# A minibinder for an Actinoplanes sigma factor-like protein

The target is a sigma factor-like helix-turn-helix DNA-binding protein from Actinoplanes.

Target sequence: MPTRQETRRPPMEQMLRRLPARHREVLVATYFQGRTTGEAARLLGLPPASVKMRLYEAMRELADMRIC

Starting binder: SREELRRLLERLSREASRVEEEIDRMRDPEERRRAAEAFLREAARRLSERVGPGSPPMRPVRDIARGPPDFSASIIITIAGYSLEYLARKAAQ

All structures and outcomes here are computed predictions, and none has been confirmed by experiment.

## Around target R9, R66 and Y31

The first mutant is E20L+Y82L. Binder E20, on helix 1, forms salt bridges with target R9 and R66. Binder Y82, on helix 4, nestles among target R9, M12, M15 and F32 and hydrogen-bonds to the P10 backbone. Per the model, E20L+Y82L probably impairs recognition of the target, so the starting design remains the running best. The mutant cannot be placed reliably. Leucine offers neither a charge nor a hydroxyl, so either swap could be responsible.

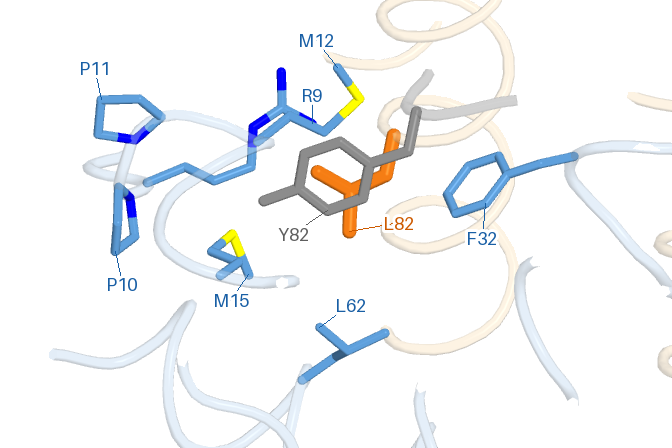
Y82L near target R9, P10, M12, M15 and F32, with the old side chain gray, the new one orange and target residues blue. In every panel, a dashed line is a polar contact in that particular model; the discussion ignores those that don't recur across predictions.

In D63R+S74Y, binder D63 starts without a steady partner, and S74 only grazes target R66. The thing to know about this pair is that it is predicted to weaken the interaction, and it is dropped. No dependable pose emerges. An added arginine may suit this arginine-rich target poorly, or the tyrosine may crowd the interface.

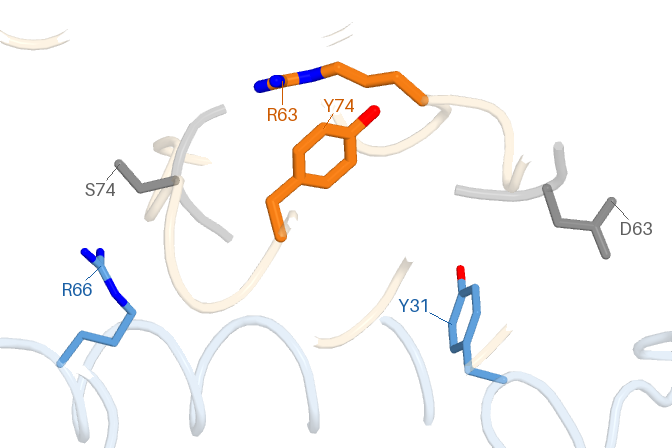
S74Y and D63R, overlaid on the earlier pose, with target Y31 and R66.

E20S+P60N replaces the glutamate bridging target R9 and R66, along with a helix 3 proline that brushes target Y31. So, this mutant versus the running best: the mutant is expected to bind more weakly and is set aside. Its placement is uncertain. Losing the salt bridges is a plausible cost, though P60N may contribute.

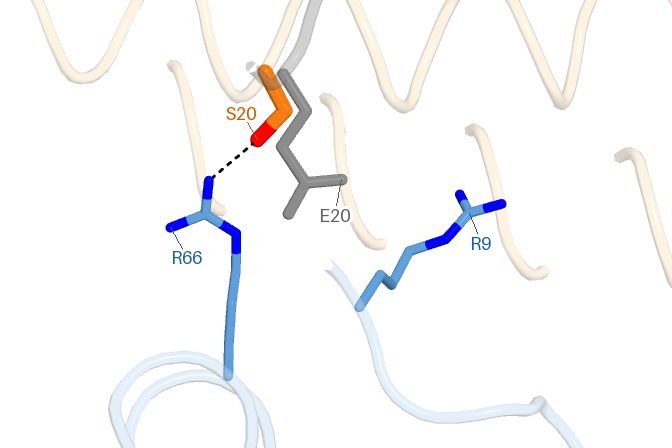
E20S beside target R9 and R66.

E20N+F71Y+S83N+R89H changes the same glutamate and three other binder residues. F71 rests on target Y56 and M59, S83 hydrogen-bonds to the backbone of target Y31, and R89 lies against target M12 while pairing with E13. With these swaps on the binder, predicted binding is down, and the running best stands. The model settles on no clear arrangement. Two charged contacts are disturbed at once, but no single swap can be blamed.

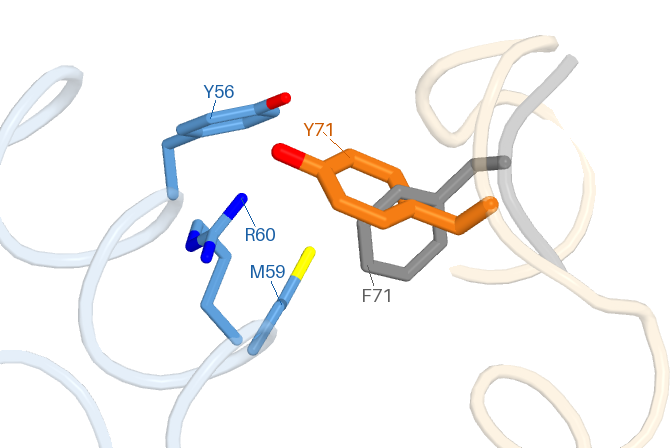
F71Y, overlaid on the earlier pose, with target Y56, M59 and R60.

D63E+Y82K lengthens the binder's unengaged aspartate and replaces the tyrosine lying against target M12, M15 and F32. Per the model, the pair probably impairs recognition, and neither swap is kept. There is no trustworthy pose to inspect, but lysine seems a poor substitute for a ring among nonpolar side chains, especially beside the positive charge of target R9.

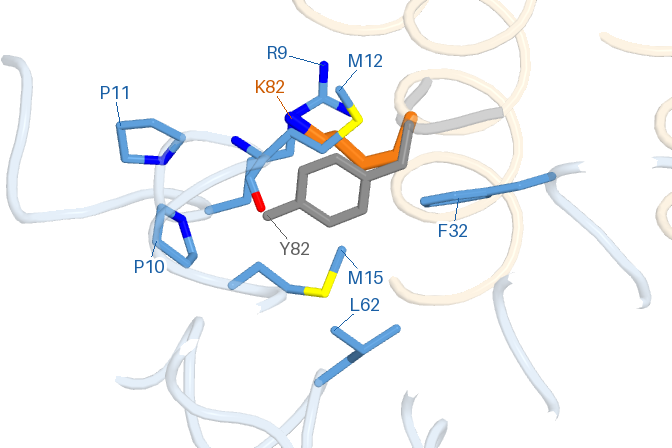
Y82K, overlaid on the earlier pose, with target R9, M12, M15 and F32.

## The target's G34 loop and the patch around M59

Next is S17G+A43V+D63N+G67D. Binder S17 hydrogen-bonds to target R9, while A43, D63 and G67 make no lasting contact. The thing to know about this set is that it strengthens the modelled interaction, and it becomes the running best.

The pose shifts. Binder N63 hydrogen-bonds to the backbone of target G34, G17 only skims target R9, and V43 and D67 stay unengaged. Elsewhere, binder P60, P69 and F71 gain contacts with target F32, Y31 and R60, respectively. The new hydrogen bond and altered seating may explain the gain, but the four swaps cannot be separated.

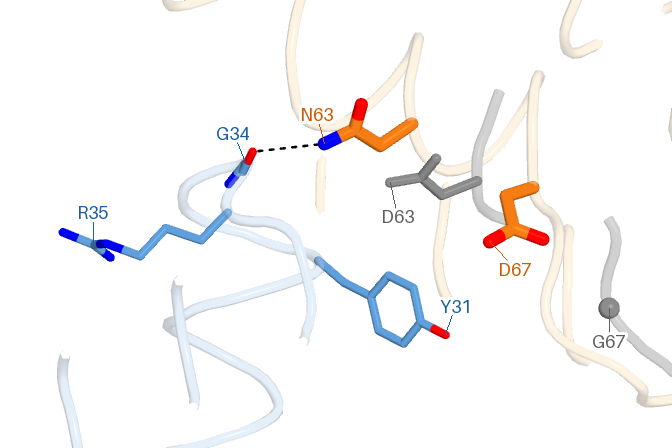
D63N and G67D with target Y31, G34 and R35.

P60A acts alone on a binder proline that now presses against target F32 and G34. So, P60A versus the running best: the mutant is predicted to bind far more tightly and takes its place. A60 makes only light contact with target T30, Y31, F32 and G34. Binder N63 trades its bond to target G34 for bonds to the T30 and R35 backbones, and settles against Y31. The smaller, helix-friendly alanine probably lets helix 3 fit the target loop better, with the benefit arriving through a neighbor.

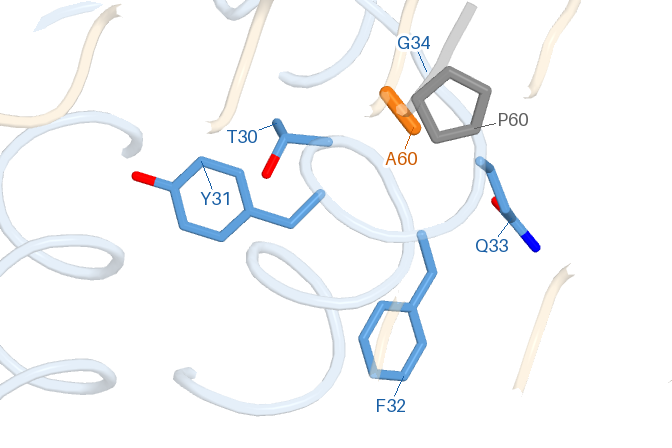
P60A facing target T30 through G34.

F71P removes the binder loop's aromatic ring from target Y56, M59 and R60. With F71P on the binder, computed binding is about flat, and the running best keeps F71. The proline has no steady partner, while binder D70 picks up target M59. Either the ring contributes little or small adjustments make up for it.

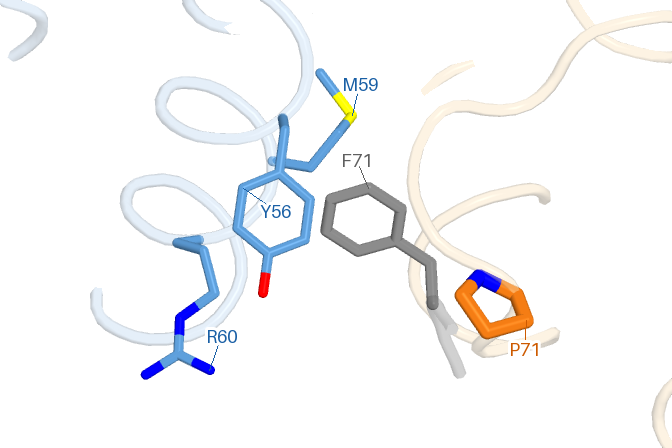
F71P with target Y56, M59 and R60.

R59K+I64T alters helix 3. Binder R59 lies along target G34, hydrogen-bonds to its backbone and forms a salt bridge with E39, while binder I64 leans on target Y31. Per the model, the pair probably impairs recognition severely, and it is discarded. K59 still meets target G34 but loses both polar links, and T64 hardly reaches target Y31. Arginine's branched tip can serve two partners more readily than lysine's amine, and threonine offers less nonpolar surface, so both swaps may matter.

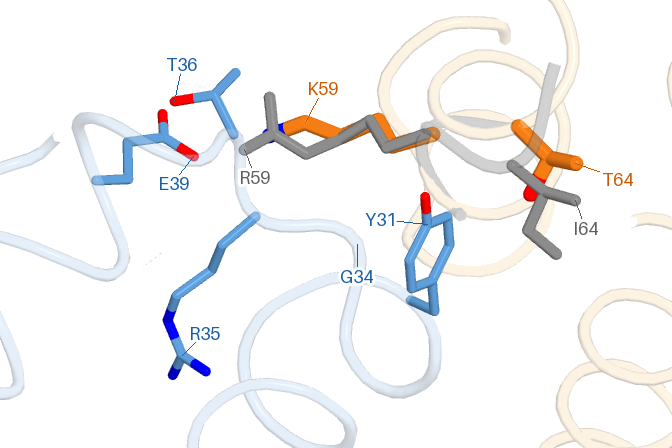
R59K and I64T with target Y31, G34 and E39.

N63E replaces the binder amide that bonds to the target's T30 and R35 backbones and touches Y31. The thing to know about N63E is that it weakens the predicted interaction, so N63 stays. The glutamate lies against target Y31, R35 and T36 but makes neither hydrogen bond. This site likely favors asparagine's shorter reach and its ability to donate as well as accept hydrogen bonds.

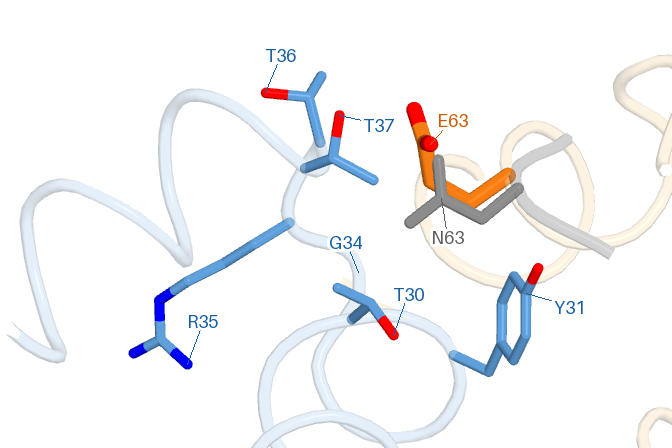
N63E with target T30, Y31, R35 and T36.

In P56N+S83F, binder P56 starts in faint contact with target Q33 and G34, while S83 bonds to the backbone of target Y31 and sits against F32. So, this mutant versus the running best: it is expected to bind far more weakly and is not carried forward. The model cannot seat it with confidence. Phenylalanine lacks serine's hydroxyl and may be too bulky here, though P56N could share the blame.

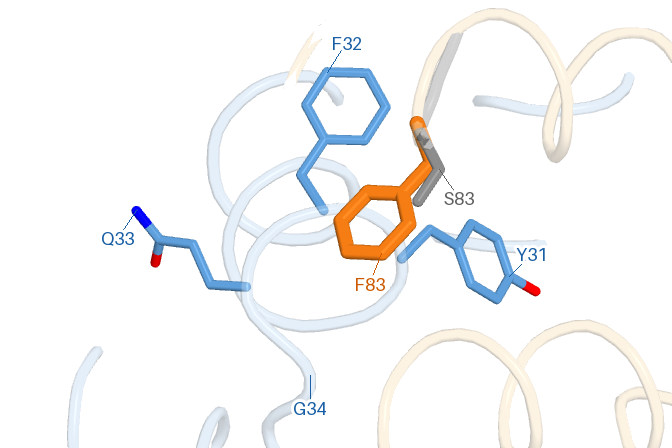
S83F, overlaid on the earlier pose, with target Y31 through G34.

## The target's arginine pair and Y31

E20Y+N63M+I64M+F71H spans the interface. Binder E20 pairs with target R9 and R66, N63 bonds to target T30 and R35, I64 contacts target Y31, and F71 covers target Y56, M59 and R60. With these swaps on the binder, predicted binding is sharply down, and the running best is unchanged.

Y20 hydrogen-bonds to target R66, but the salt bridges at this position vanish, as does the one from binder D24. M63 touches target T30 and Y31 without backbone bonds, while M64 and H71 keep most of the earlier contacts. The lost polar links are the likeliest cause.

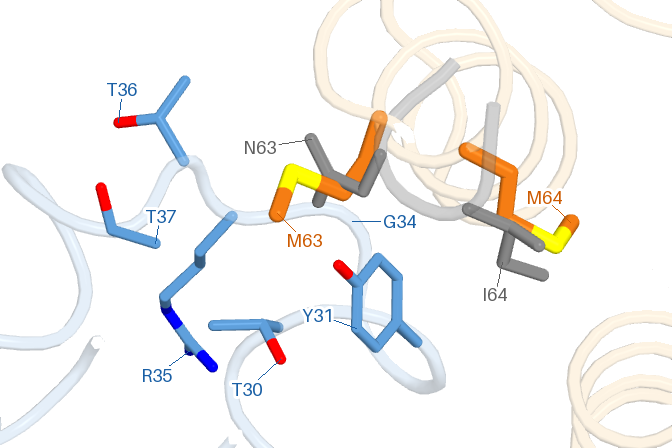
N63M and I64M with target T30, Y31 and R35.

E20H+G81E changes the same bridging glutamate and a helix 4 glycine that just reaches target R9. Per the model, the pair probably impairs recognition greatly, and it is dropped. H20 hydrogen-bonds to target R9 and R66, and E81 forms a salt bridge with that same R9. However, binder F71, I75 and I79 lose touch with target R60, R66 and L27, respectively. The new links may not replace one acid serving both arginines, or the added bulk at binder position 81 may disturb the fit.

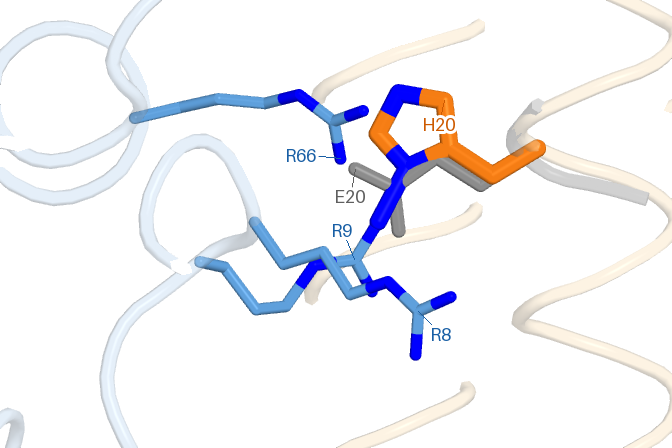
E20H with target R8, R9 and R66.

## Binder helix 4 and its neighbors

In P56V+I79V, binder P56 starts at the fringe of target Q33 and G34, and I79 sits among target L27, Y31, M59 and L62. The thing to know about this pair is that it is predicted to strengthen the interaction, making it the running best. V56 now rests on target Q33, while V79 retains only target Y31 and M59. Closer contact at the loop or relief of crowding could be responsible, and the contacts do not settle which.

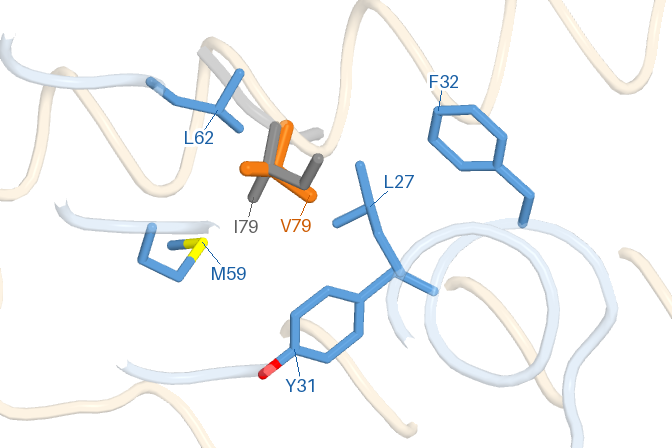
I79V with target L27, Y31, M59 and L62.

A60I+T78L+V79I+S83R enlarges four binder side chains. A60 lightly meets the target around F32, and T78 hydrogen-bonds to target R66 and, through a backbone bond, R9. V79 contacts target Y31 and M59, and S83 bonds to the target's Y31 backbone. So, this mutant versus the running best: its computed binding is far weaker, and it is set aside. No reliable pose results. Crowding and the loss of two hydroxyls are plausible causes.

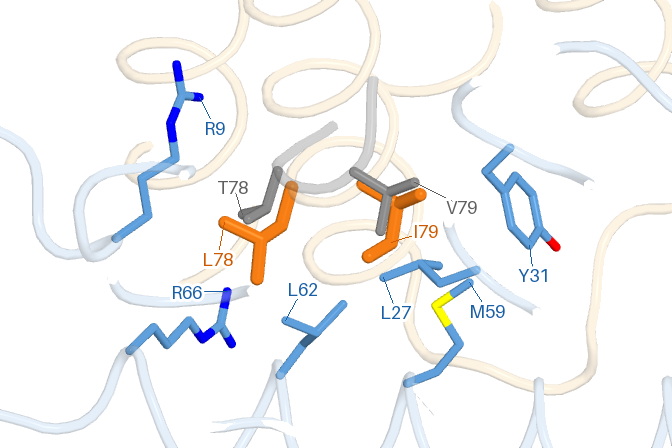
V79I and T78L with target R9, Y31, M59 and R66.

In P69M+Y82R+S83I+Y86M, binder P69 starts out grazing target Y56. Y82 lies against target R9, M12, M15 and F32, S83 holds the target's Y31 backbone, and Y86 covers target M12 and F32 while bonding to Q33. With these swaps on the binder, predicted binding is far below the running best, and none is kept.

The pose shifts, bringing I83 to target L62 and A63. R82 scarcely meets target Y31, M69 and M86 have no steady partners, and binder E20 and D24 lose their bridges to target R66. Removing both rings and the serine probably takes away what holds helix 4 in register.

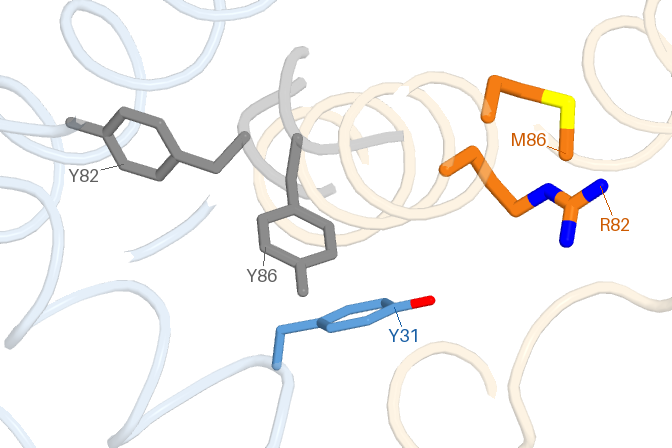
Y82R and Y86M with target Y31, the earlier binder overlaid on the new pose.

## What this target wants from a binder

The best design overall carries S17G+A43V+P56V+P60A+D63N+G67D+I79V. Its interface is confidently modelled, and it is predicted to bind far better than the start.

Final binder: SREELRRLLERLSREAGRVEEEIDRMRDPEERRRAAEAFLREVARRLSERVGPGSVPMRAVRNIARDPPDFSASIIITVAGYSLEYLARKAAQ

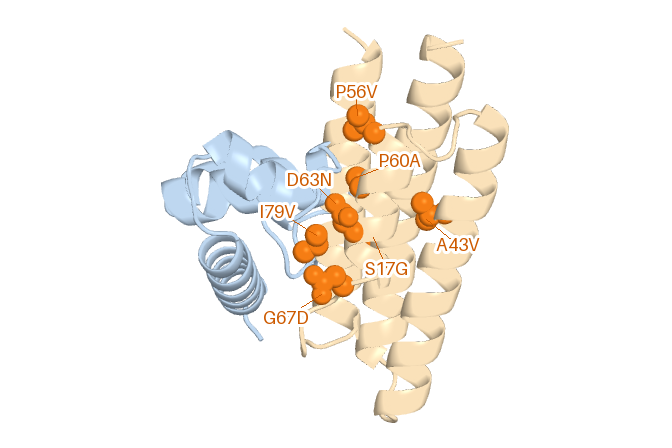
The final complex, with the target pale blue, the binder pale orange and side chains that differ from the start as orange spheres.

The predictions favor a close, hydrogen-bonded fit along target T30 to R35. The clearest evidence comes from single swaps on binder helix 3, where alanine beats proline at 60 and asparagine beats glutamate at 63. The favored design also has R59 reaching target G34 and E39, I64 against target Y31, and V56 against target Q33.

On binder helix 4, the predictions favor tyrosines at 82 and 86 over target M12 and F32, small hydroxyl-bearing residues at 78 and 83, and a compact nonpolar residue at 79. Complementary charges flank these contacts: binder E20 with target R9 and R66, binder D24 with target R8 and R66, and binder R89 with target E13. These preferences rest on combined swaps or on contacts alone, so they are less certain.

The predictions argue against removing the acid at binder position 20, replacing Y82 or enlarging S83. Every mutant that does so fares worse, though always alongside other swaps. Binder position 71 looks more forgiving, since proline there leaves predicted binding about the same.